Designing a minibinder against YfiR

The target was the negative regulator YfiR from Pseudomonas aeruginosa.

Target sequence: MPSLPTLQPLDLYRRTLACLVLAVSCLGGGGLWADDARTSIEQRSNAVSQVLLGIFSYVRWPKEPAVLQLCVVGPTEYADGLLRGMVQANGRRVHAERRAVDNPDLGTLCNVIYLGVVDERERQQVFRSLAGHPVLSISERGTECSVGSMFCLNVGGPRITFEANLDSIARSGVRVHPSVLKLARRQATP

Starting binder: NERFKEKNKEEAREQFKKFLKLLKERLGIELIVDEDDIDDSEVEWYVEETGGMTAEEMIEELEED

The predicted pose of the binder on its target:
Amino acid sequence: MPSLPTLQPLDLYRRTLACLVLAVSCLGGGGLWADDARTSIEQRSNAVSQVLLGIFSYVRWPKEPAVLQLCVVGPTEYADGLLRGMVQANGRRVHAERRAVDNPDLGTLCNVIYLGVVDERERQQVFRSLAGHPVLSISERGTECSVGSMFCLNVGGPRITFEANLDSIARSGVRVHPSVLKLARRQATP
Amino acid sequence: NERFKEKNKEEAREQFKKFLKLLKERLGIELIVDEDDIDDSEVEWYVEETGGMTAEEMIEELEED
């Protein structure tokens, strides 16, 4: 082993410290990441509930229901917080329930649709059942907002963002104030 | 400016187009809308829900918290 001037006490200390930091990160990462992934899903589910409550505060129905009926339709990843039920700031309860994609009465049963992953035929079927009814539509996935939903969430990043479809909003039968777009600028850190 | 906001449908359409432009330029928000075929219902939504605000007034309100 050559005499390495870089092995003087200070240099050895820095190299040893760097190795220890890397080793600790590697050893802890796997177990911590599994727990963080499950906790992250719960945190994201709670954040979805808060975003929806925020959106609801900018929405008015032609006849305001005593209980806001929220229908979860199709497979979802982050609807657990919704399904436990919520209370709006004005005290109105939000009752959440899963409904079948092919339920022909979604437009009369639901004030809000939270739409999960569906194929194109299923999507068309849902929106046909909403036609002519004042229903707020929110998709869990942002990639399909051009084809029906008023709001589409992006839950996969460091914060929940959403897109808004003005054609869907204008045709929805509910009143939506443009200040809802302030929520697109707000950040929820998971 | 209330006179401008309430004059006619064509001026409302121009305020709505300006609103979409300012959303993108100042807030980085792009809405899903067919800019080549703006529907009357979208313009009516803007007019009805803003209560007669100009595009600039509405954008300034969105910039405030």

All structures and binding effects described here were computed, and none was tested by experiment.

We begin with L31Y/W45Q/E63D. The binder's Leu31, in a loop, lay against target Leu166 and Leu181. Its Trp45, in helix 2, covered target Leu166, Ile169, Ala170 and Pro178 and hydrogen-bonded to the Val176 backbone, while its Glu63, in helix 3, grazed target Arg185. As far as predicted binding went, the combination was highly detrimental. The candidate could not be placed reliably, so the starting design remained the reference, the best design so far. Glutamine probably could not replace the broad nonpolar ring of tryptophan, though the tyrosine may also have fitted poorly.

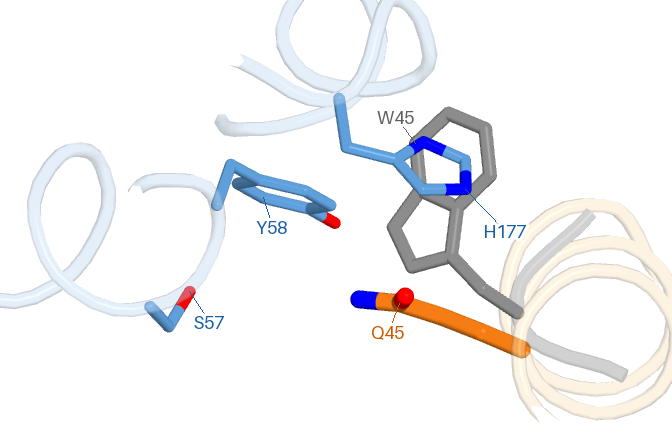
W45Q with target Ser57, Tyr58 and His177, the old binder overlaid on the new pose, with the old side chain gray, the new one orange and target residues blue. Dashes in these pictures mark polar contacts in a single prediction; some don't hold up in repeat predictions, and the text doesn't count them.

Next came E42Y/E48K, both in helix 2. Binder Glu42 touched target Leu166 and Asp167, bonding to the aspartate's backbone despite their shared charge, and binder Glu48 brushed target Arg175. The pair left predicted binding essentially unchanged and was not kept. The tyrosine retained both neighbors and hydrogen-bonded to target Asp167, while the lysine brought positive charge against target Arg175. One repulsion may simply have been traded for another.

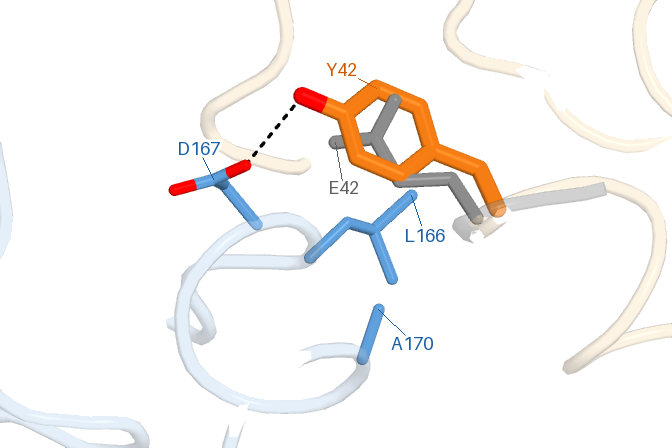
E42Y with target Leu166, Asp167 and Ala170.

In I32V/E48T, the binder's Glu48 changed along with its loop residue Ile32, which rested on target Cys145, Glu163 and Asn165 and made backbone hydrogen bonds with Ala164 and Leu166. When these substitutions were introduced, the modeled complex was weaker. Valine kept the backbone bonds and touched target Ala164 and Asn165, but no longer reached Cys145 or Glu163. Threonine remained on the fringe, so the shorter side chain at position 32 was the likelier cause.

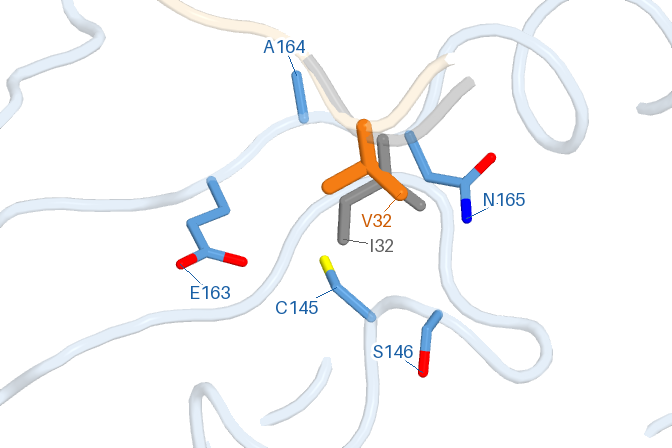
I32V with target Cys145, Ser146, Glu163, Ala164 and Asn165.

K7D/N8D/D39K altered three loop positions. Binder Lys7 and Asn8 had no lasting contact with YfiR, whereas binder Asp39 sat near another acid, target Asp167. For binding, the set was predicted to be beneficial, and it became the reference. The new Lys39 lay against target Asp167, although the hydrogen bonds from binder Ile32 to target Leu166 and from binder Glu42 to target Asp167 were lost. Replacing a like charge with an opposite one plausibly helped, but that substitution was not tested alone.

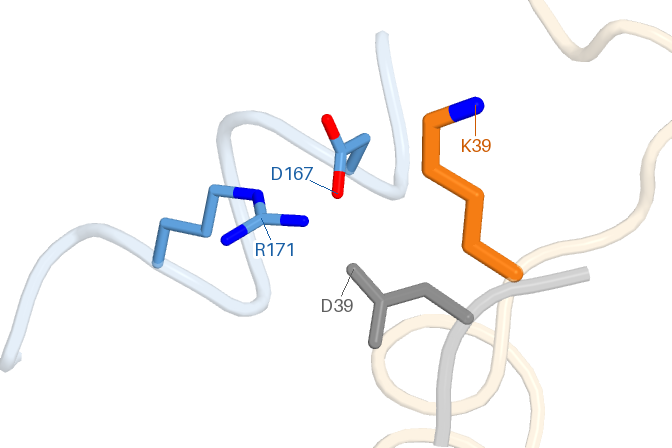
D39K with target Asp167 and Arg171.

K39N/M58Y then replaced that lysine beside target Asp167, together with binder Met58, which reached from helix 3 to target Pro178. The pair greatly weakened predicted binding, and no dependable bound arrangement emerged. A rigid aromatic ring may not fit where flexible methionine did, and the asparagine also gave up the positive charge.

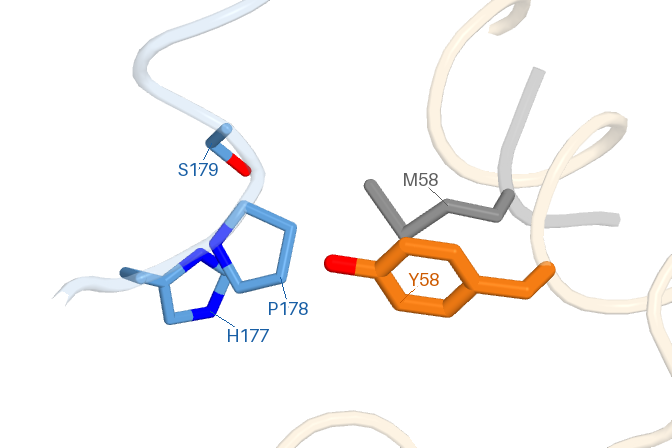
M58Y with target His177, Pro178 and Ser179.

Now consider K39P/E49D, which changed the same lysine and binder Glu49 in helix 2. That glutamate lay along target Arg175, Val176 and Pro178, with a salt bridge to Arg175 and a backbone hydrogen bond to His177. With both substitutions in place, the complex was predicted to be far weaker, and its geometry was uncertain. Aspartate keeps the charge but is one carbon shorter, so reach may matter here. Proline could also have distorted the binder's loop.

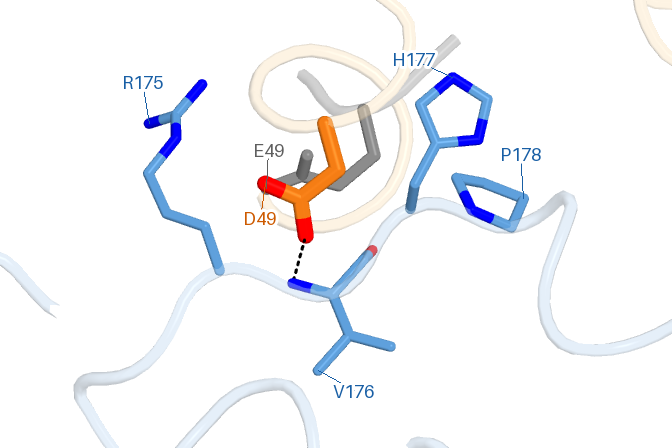
E49D with target Arg175, Val176, His177 and Pro178.

The next candidate was T50W/L62N/E63Q. Binder Thr50, in helix 2, touched target Pro178. In helix 3, binder Leu62 leaned on target Ser179 and Lys182, and binder Glu63 skimmed target Arg185. In terms of expected binding, the set was severely detrimental, leaving no trustworthy complex to inspect. Tryptophan may have crowded the target's proline, while asparagine offered less nonpolar surface than leucine and less support for a helix.

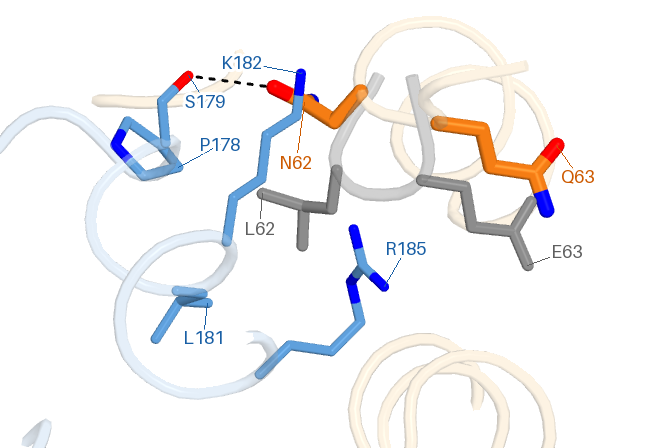
L62N and E63Q with target Pro178, Ser179, Leu181, Lys182 and Arg185.

I32S/E42S put serine in place of the isoleucine on target Cys145, Glu163 and Asn165, and of the glutamate on target Leu166 and Asp167. This weakened computed binding. Binder Ser42 hydrogen-bonded to the backbone of target Asp167, but binder Ser32 made only glancing contact with target Glu163 and Ala164. As with valine, a smaller side chain at position 32 seemed to leave useful surface uncovered.

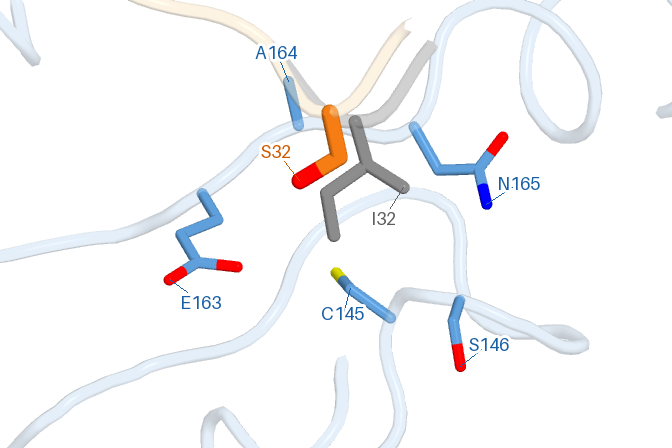
I32S with target Cys145, Ser146, Glu163, Ala164 and Asn165.

E2K/V33I involved two binder loop residues, Glu2 and Val33, neither in regular contact with YfiR. When the pair was introduced, the predicted complex was tighter, and this candidate became the reference. Binder Ile33 now just reached target Leu166, binder Ile32 recovered its backbone bond to that leucine, and binder Trp45 again touched target Ala170. The extra carbon may have helped seat the loop, though a contribution from the lysine could not be excluded.

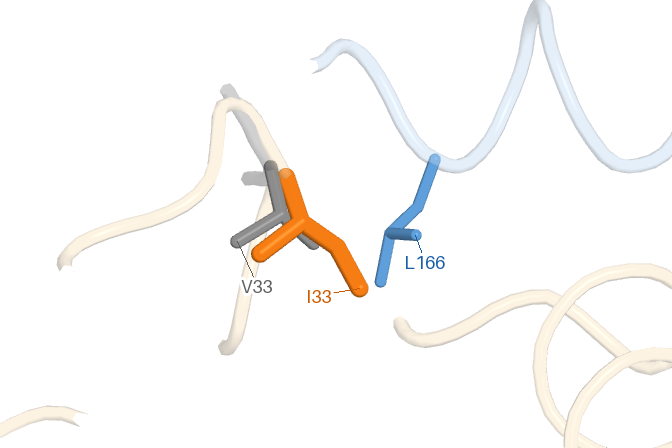
V33I with target Leu166.

I32D/K39N/E49L revisited familiar places. Binder Ile32 lay on the target patch around Asn165, binder Lys39 now only brushed target Asp167 and Arg171, and binder Glu49 paired with target Arg175. As far as modeled binding went, the trio was strongly detrimental, with no reliable placement on YfiR. Putting a charge at a packing position while removing one from a salt bridge probably mismatched both sites.

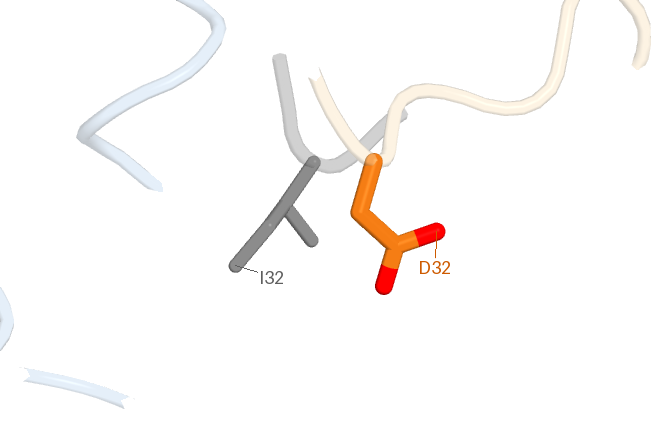
I32D, with the old binder overlaid on the new pose.

E6P/E64K moved to the loops near the binder's ends, where Glu6 had no consistent partner and Glu64 lightly touched target Lys182. These substitutions left expected binding about where it was and were not retained. The proline made no lasting contact and the lysine remained marginal, which may explain the indifference. Binder Ile32 lost contact with target Glu163 at no evident cost.

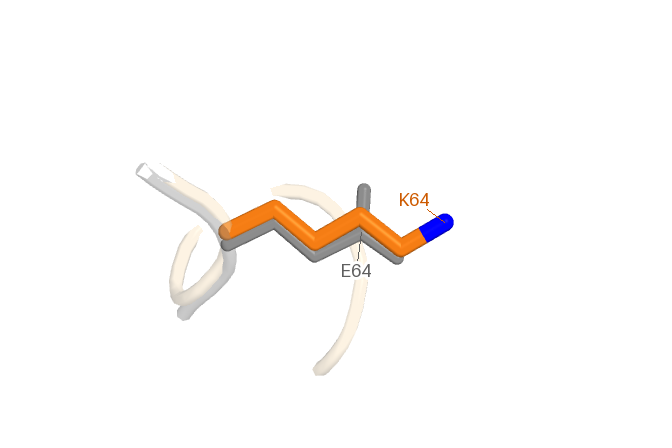
The binder around E64K.

In E44Q/E49M/E64K, three binder glutamates changed: Glu44 in helix 2, with no regular partner, Glu49, bridged to target Arg175, and Glu64, at the edge of target Lys182. Once they were replaced, the computed complex was weaker. Methionine still covered target Arg175, Val176 and Pro178, but the salt bridge and the backbone bond to His177 were gone. That suggested packing alone was not enough at position 49, although binder Ile32 also lost its backbone bond to target Leu166.

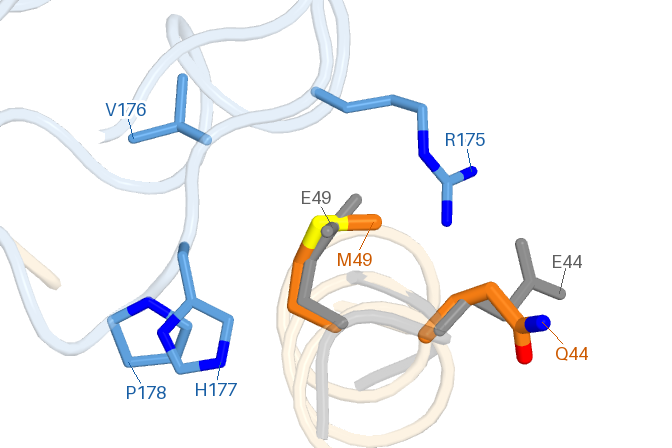
E49M and E44Q with target Arg175, Val176, His177 and Pro178.

K18L/D36E changed binder Lys18 in helix 1 and Asp36 in a loop, neither of which steadily touched YfiR. For predicted binding, the pair was slightly beneficial, and it was carried into the reference. The new residues found no stable partners either, so the contacts did not explain the gain. An effect on the binder's own fold was possible.

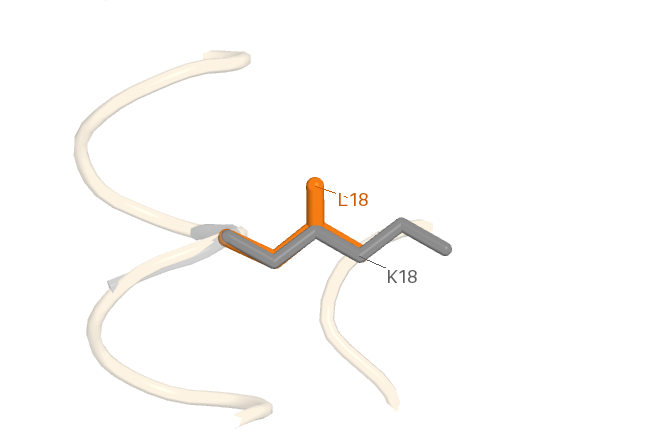
The binder around K18L.

Then came E6P/E48T/E64K. Binder Glu6 had no settled contact, and binder Glu48 and Glu64 only skirted target Arg175 and Lys182, respectively. The set left modeled binding much the same, and the reference stood. Threonine stayed peripheral, and binder Lys64 gained a backbone hydrogen bond to target Lys182 as binder Glu61 lost one, perhaps an even exchange. Seeing E48T tolerated here also pointed to valine as the problem in I32V/E48T.

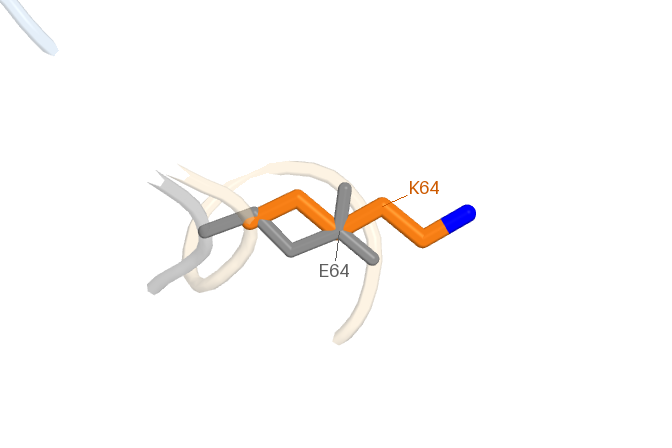
E64K in the E6P/E48T/E64K candidate.

E30T/E64K paired the substitution beside target Lys182 with one at binder Glu30, a loop residue without a steady partner. When they were introduced, the predicted complex was hardly different, and neither was kept. Binder Glu48 formed a salt bridge with target Arg175, while binder Met58 and Glu61 lost contacts with target His177 and Lys182, respectively. These shifts may have offset each other.

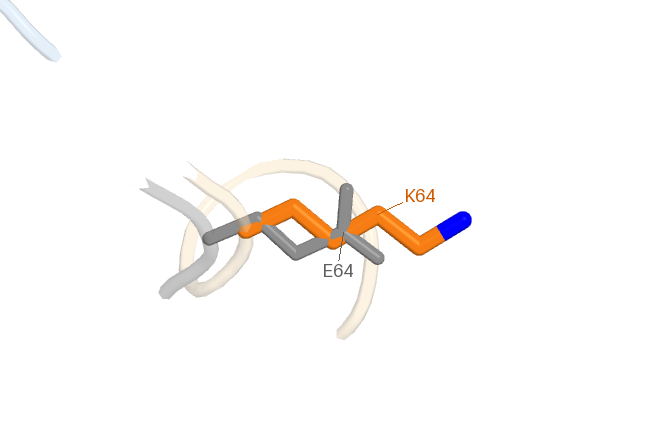
E64K in the E30T/E64K candidate.

I29W/E63W placed tryptophans at binder Ile29, a loop residue resting on target Arg185, and at binder Glu63, which just reached the same arginine. Where predicted binding was concerned, this was very detrimental. Yet both rings found partners: Trp29 met target Phe162, Leu181 and Ala184, and Trp63 lay on target Arg185 with a backbone hydrogen bond. Meanwhile, binder Ile33 came off target Leu166 and binder Glu49 came off target Pro178. The added bulk may have won local contacts at the expense of the overall fit.

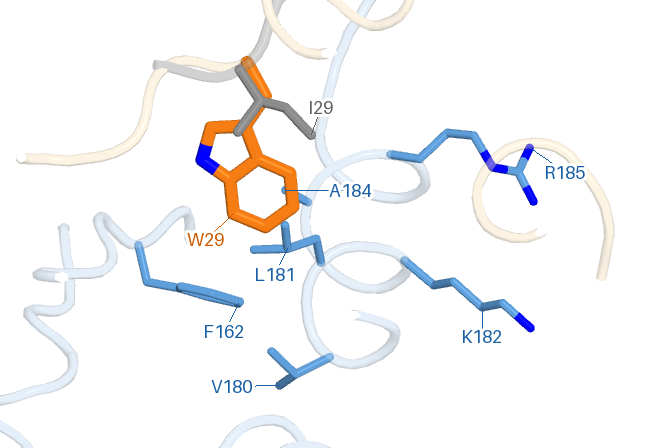
I29W with target Phe162, Val180, Leu181, Lys182, Ala184 and Arg185.

E49W/M58H changed binder Glu49, the partner of target Arg175, and binder Met58, which lay on target His177 and Pro178. The pair sharply weakened expected binding, and the binder's position could not be settled. Rigid rings probably suited this stretch less well than slender, flexible chains, and tryptophan could not supply the salt bridge.

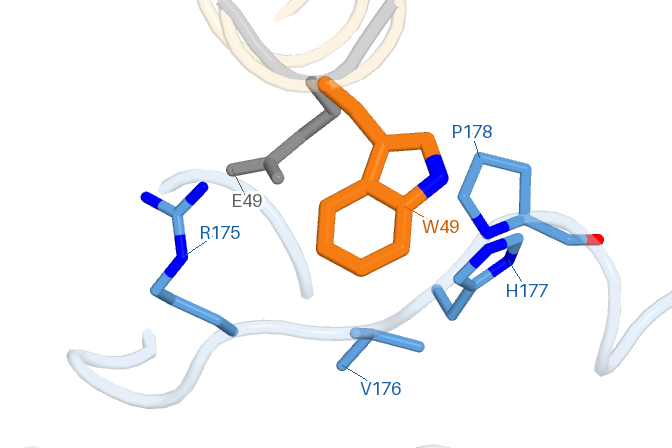
E49W with target Arg175, Val176, His177 and Pro178, the old binder overlaid on the new pose.

K5N/D37N/E64K stayed within the binder's loops, where Lys5 and Asp37 had no persistent contacts and Glu64 grazed target Lys182. With these substitutions, the modeled complex was about as tight as the reference, which was retained. Neither asparagine engaged YfiR, and the lysine only brushed target Lys182 and Arg185, apparently too lightly to matter.

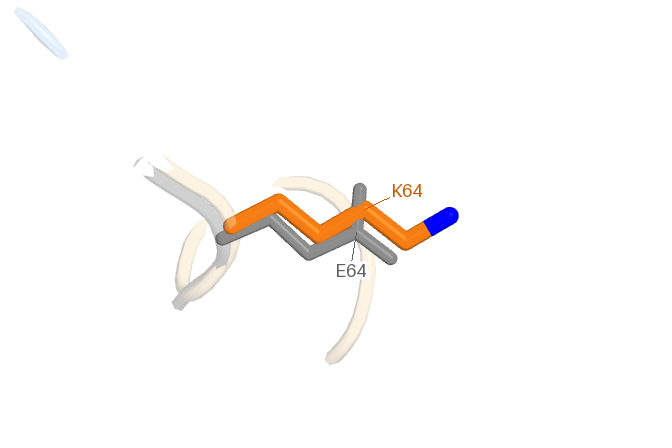
E64K in the K5N/D37N/E64K candidate.

K5N/E60K/E64K repeated two of those substitutions and added one at binder Glu60, a helix 3 residue with no regular target contact. As far as computed binding went, the set was neutral and was not adopted. Binder Asn5 and Lys60 found no partners, and Lys64 remained at the rim. Elsewhere, binder Glu49 gained a salt bridge to target Arg60 while binder Thr50 lost contact with target Pro178, among several shifts that seemed to balance out.

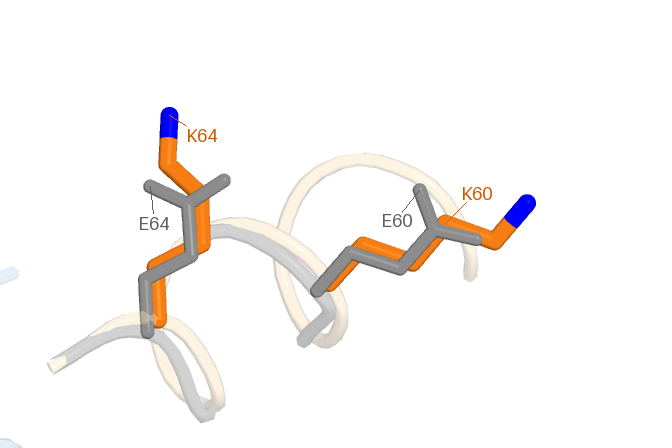
The binder around E64K and E60K.

The best design overall was therefore the reference established by K18L/D36E. It carried E2K/K7D/N8D/K18L/V33I/D36E/D39K, had a confidently modeled interface, and was predicted to bind far better than the starting design.

Final binder: NKRFKEDDKEEAREQFKLFLKLLKERLGIELIIDEEDIKDSEVEWYVEETGGMTAEEMIEELEED

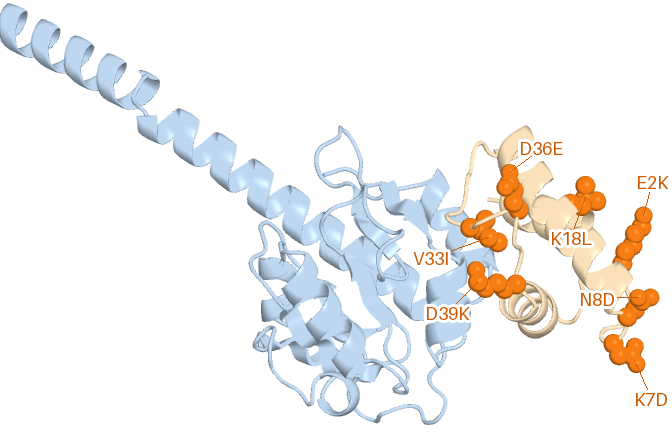
The whole final complex, with YfiR pale blue, the binder pale orange and side chains that differ from the start as orange spheres.

So what did YfiR want from a binder? The predictions favored nonpolar cover for target Leu166 and Leu181, supplied by binder Phe16, Leu23, Leu31 and Ile33. They favored isoleucine at binder position 32, with its backbone bonded to target Ala164 and Leu166, and tryptophan at 45, spanning target Leu166, Ile169 and Pro178 while bonding to the Val176 backbone. At binder position 49, glutamate offered both the length and the charge to meet target Arg175. Binder Thr50, Met58 and Leu62 completed the packing around target Pro178 and Ser179, and lysine at 39 appeared preferable to an acid near target Asp167.

The predictions disfavored candidates that shrank binder position 32, replaced Trp45, shortened or neutralized Glu49, or put rings at 29, 50 or 58, while peripheral positions such as 5, 6, 48 and 64 tolerated change. Because substitutions always came in groups, these preferences remained inferences. Every predicted gain came from keeping the central side chains and adjusting residues outside that core.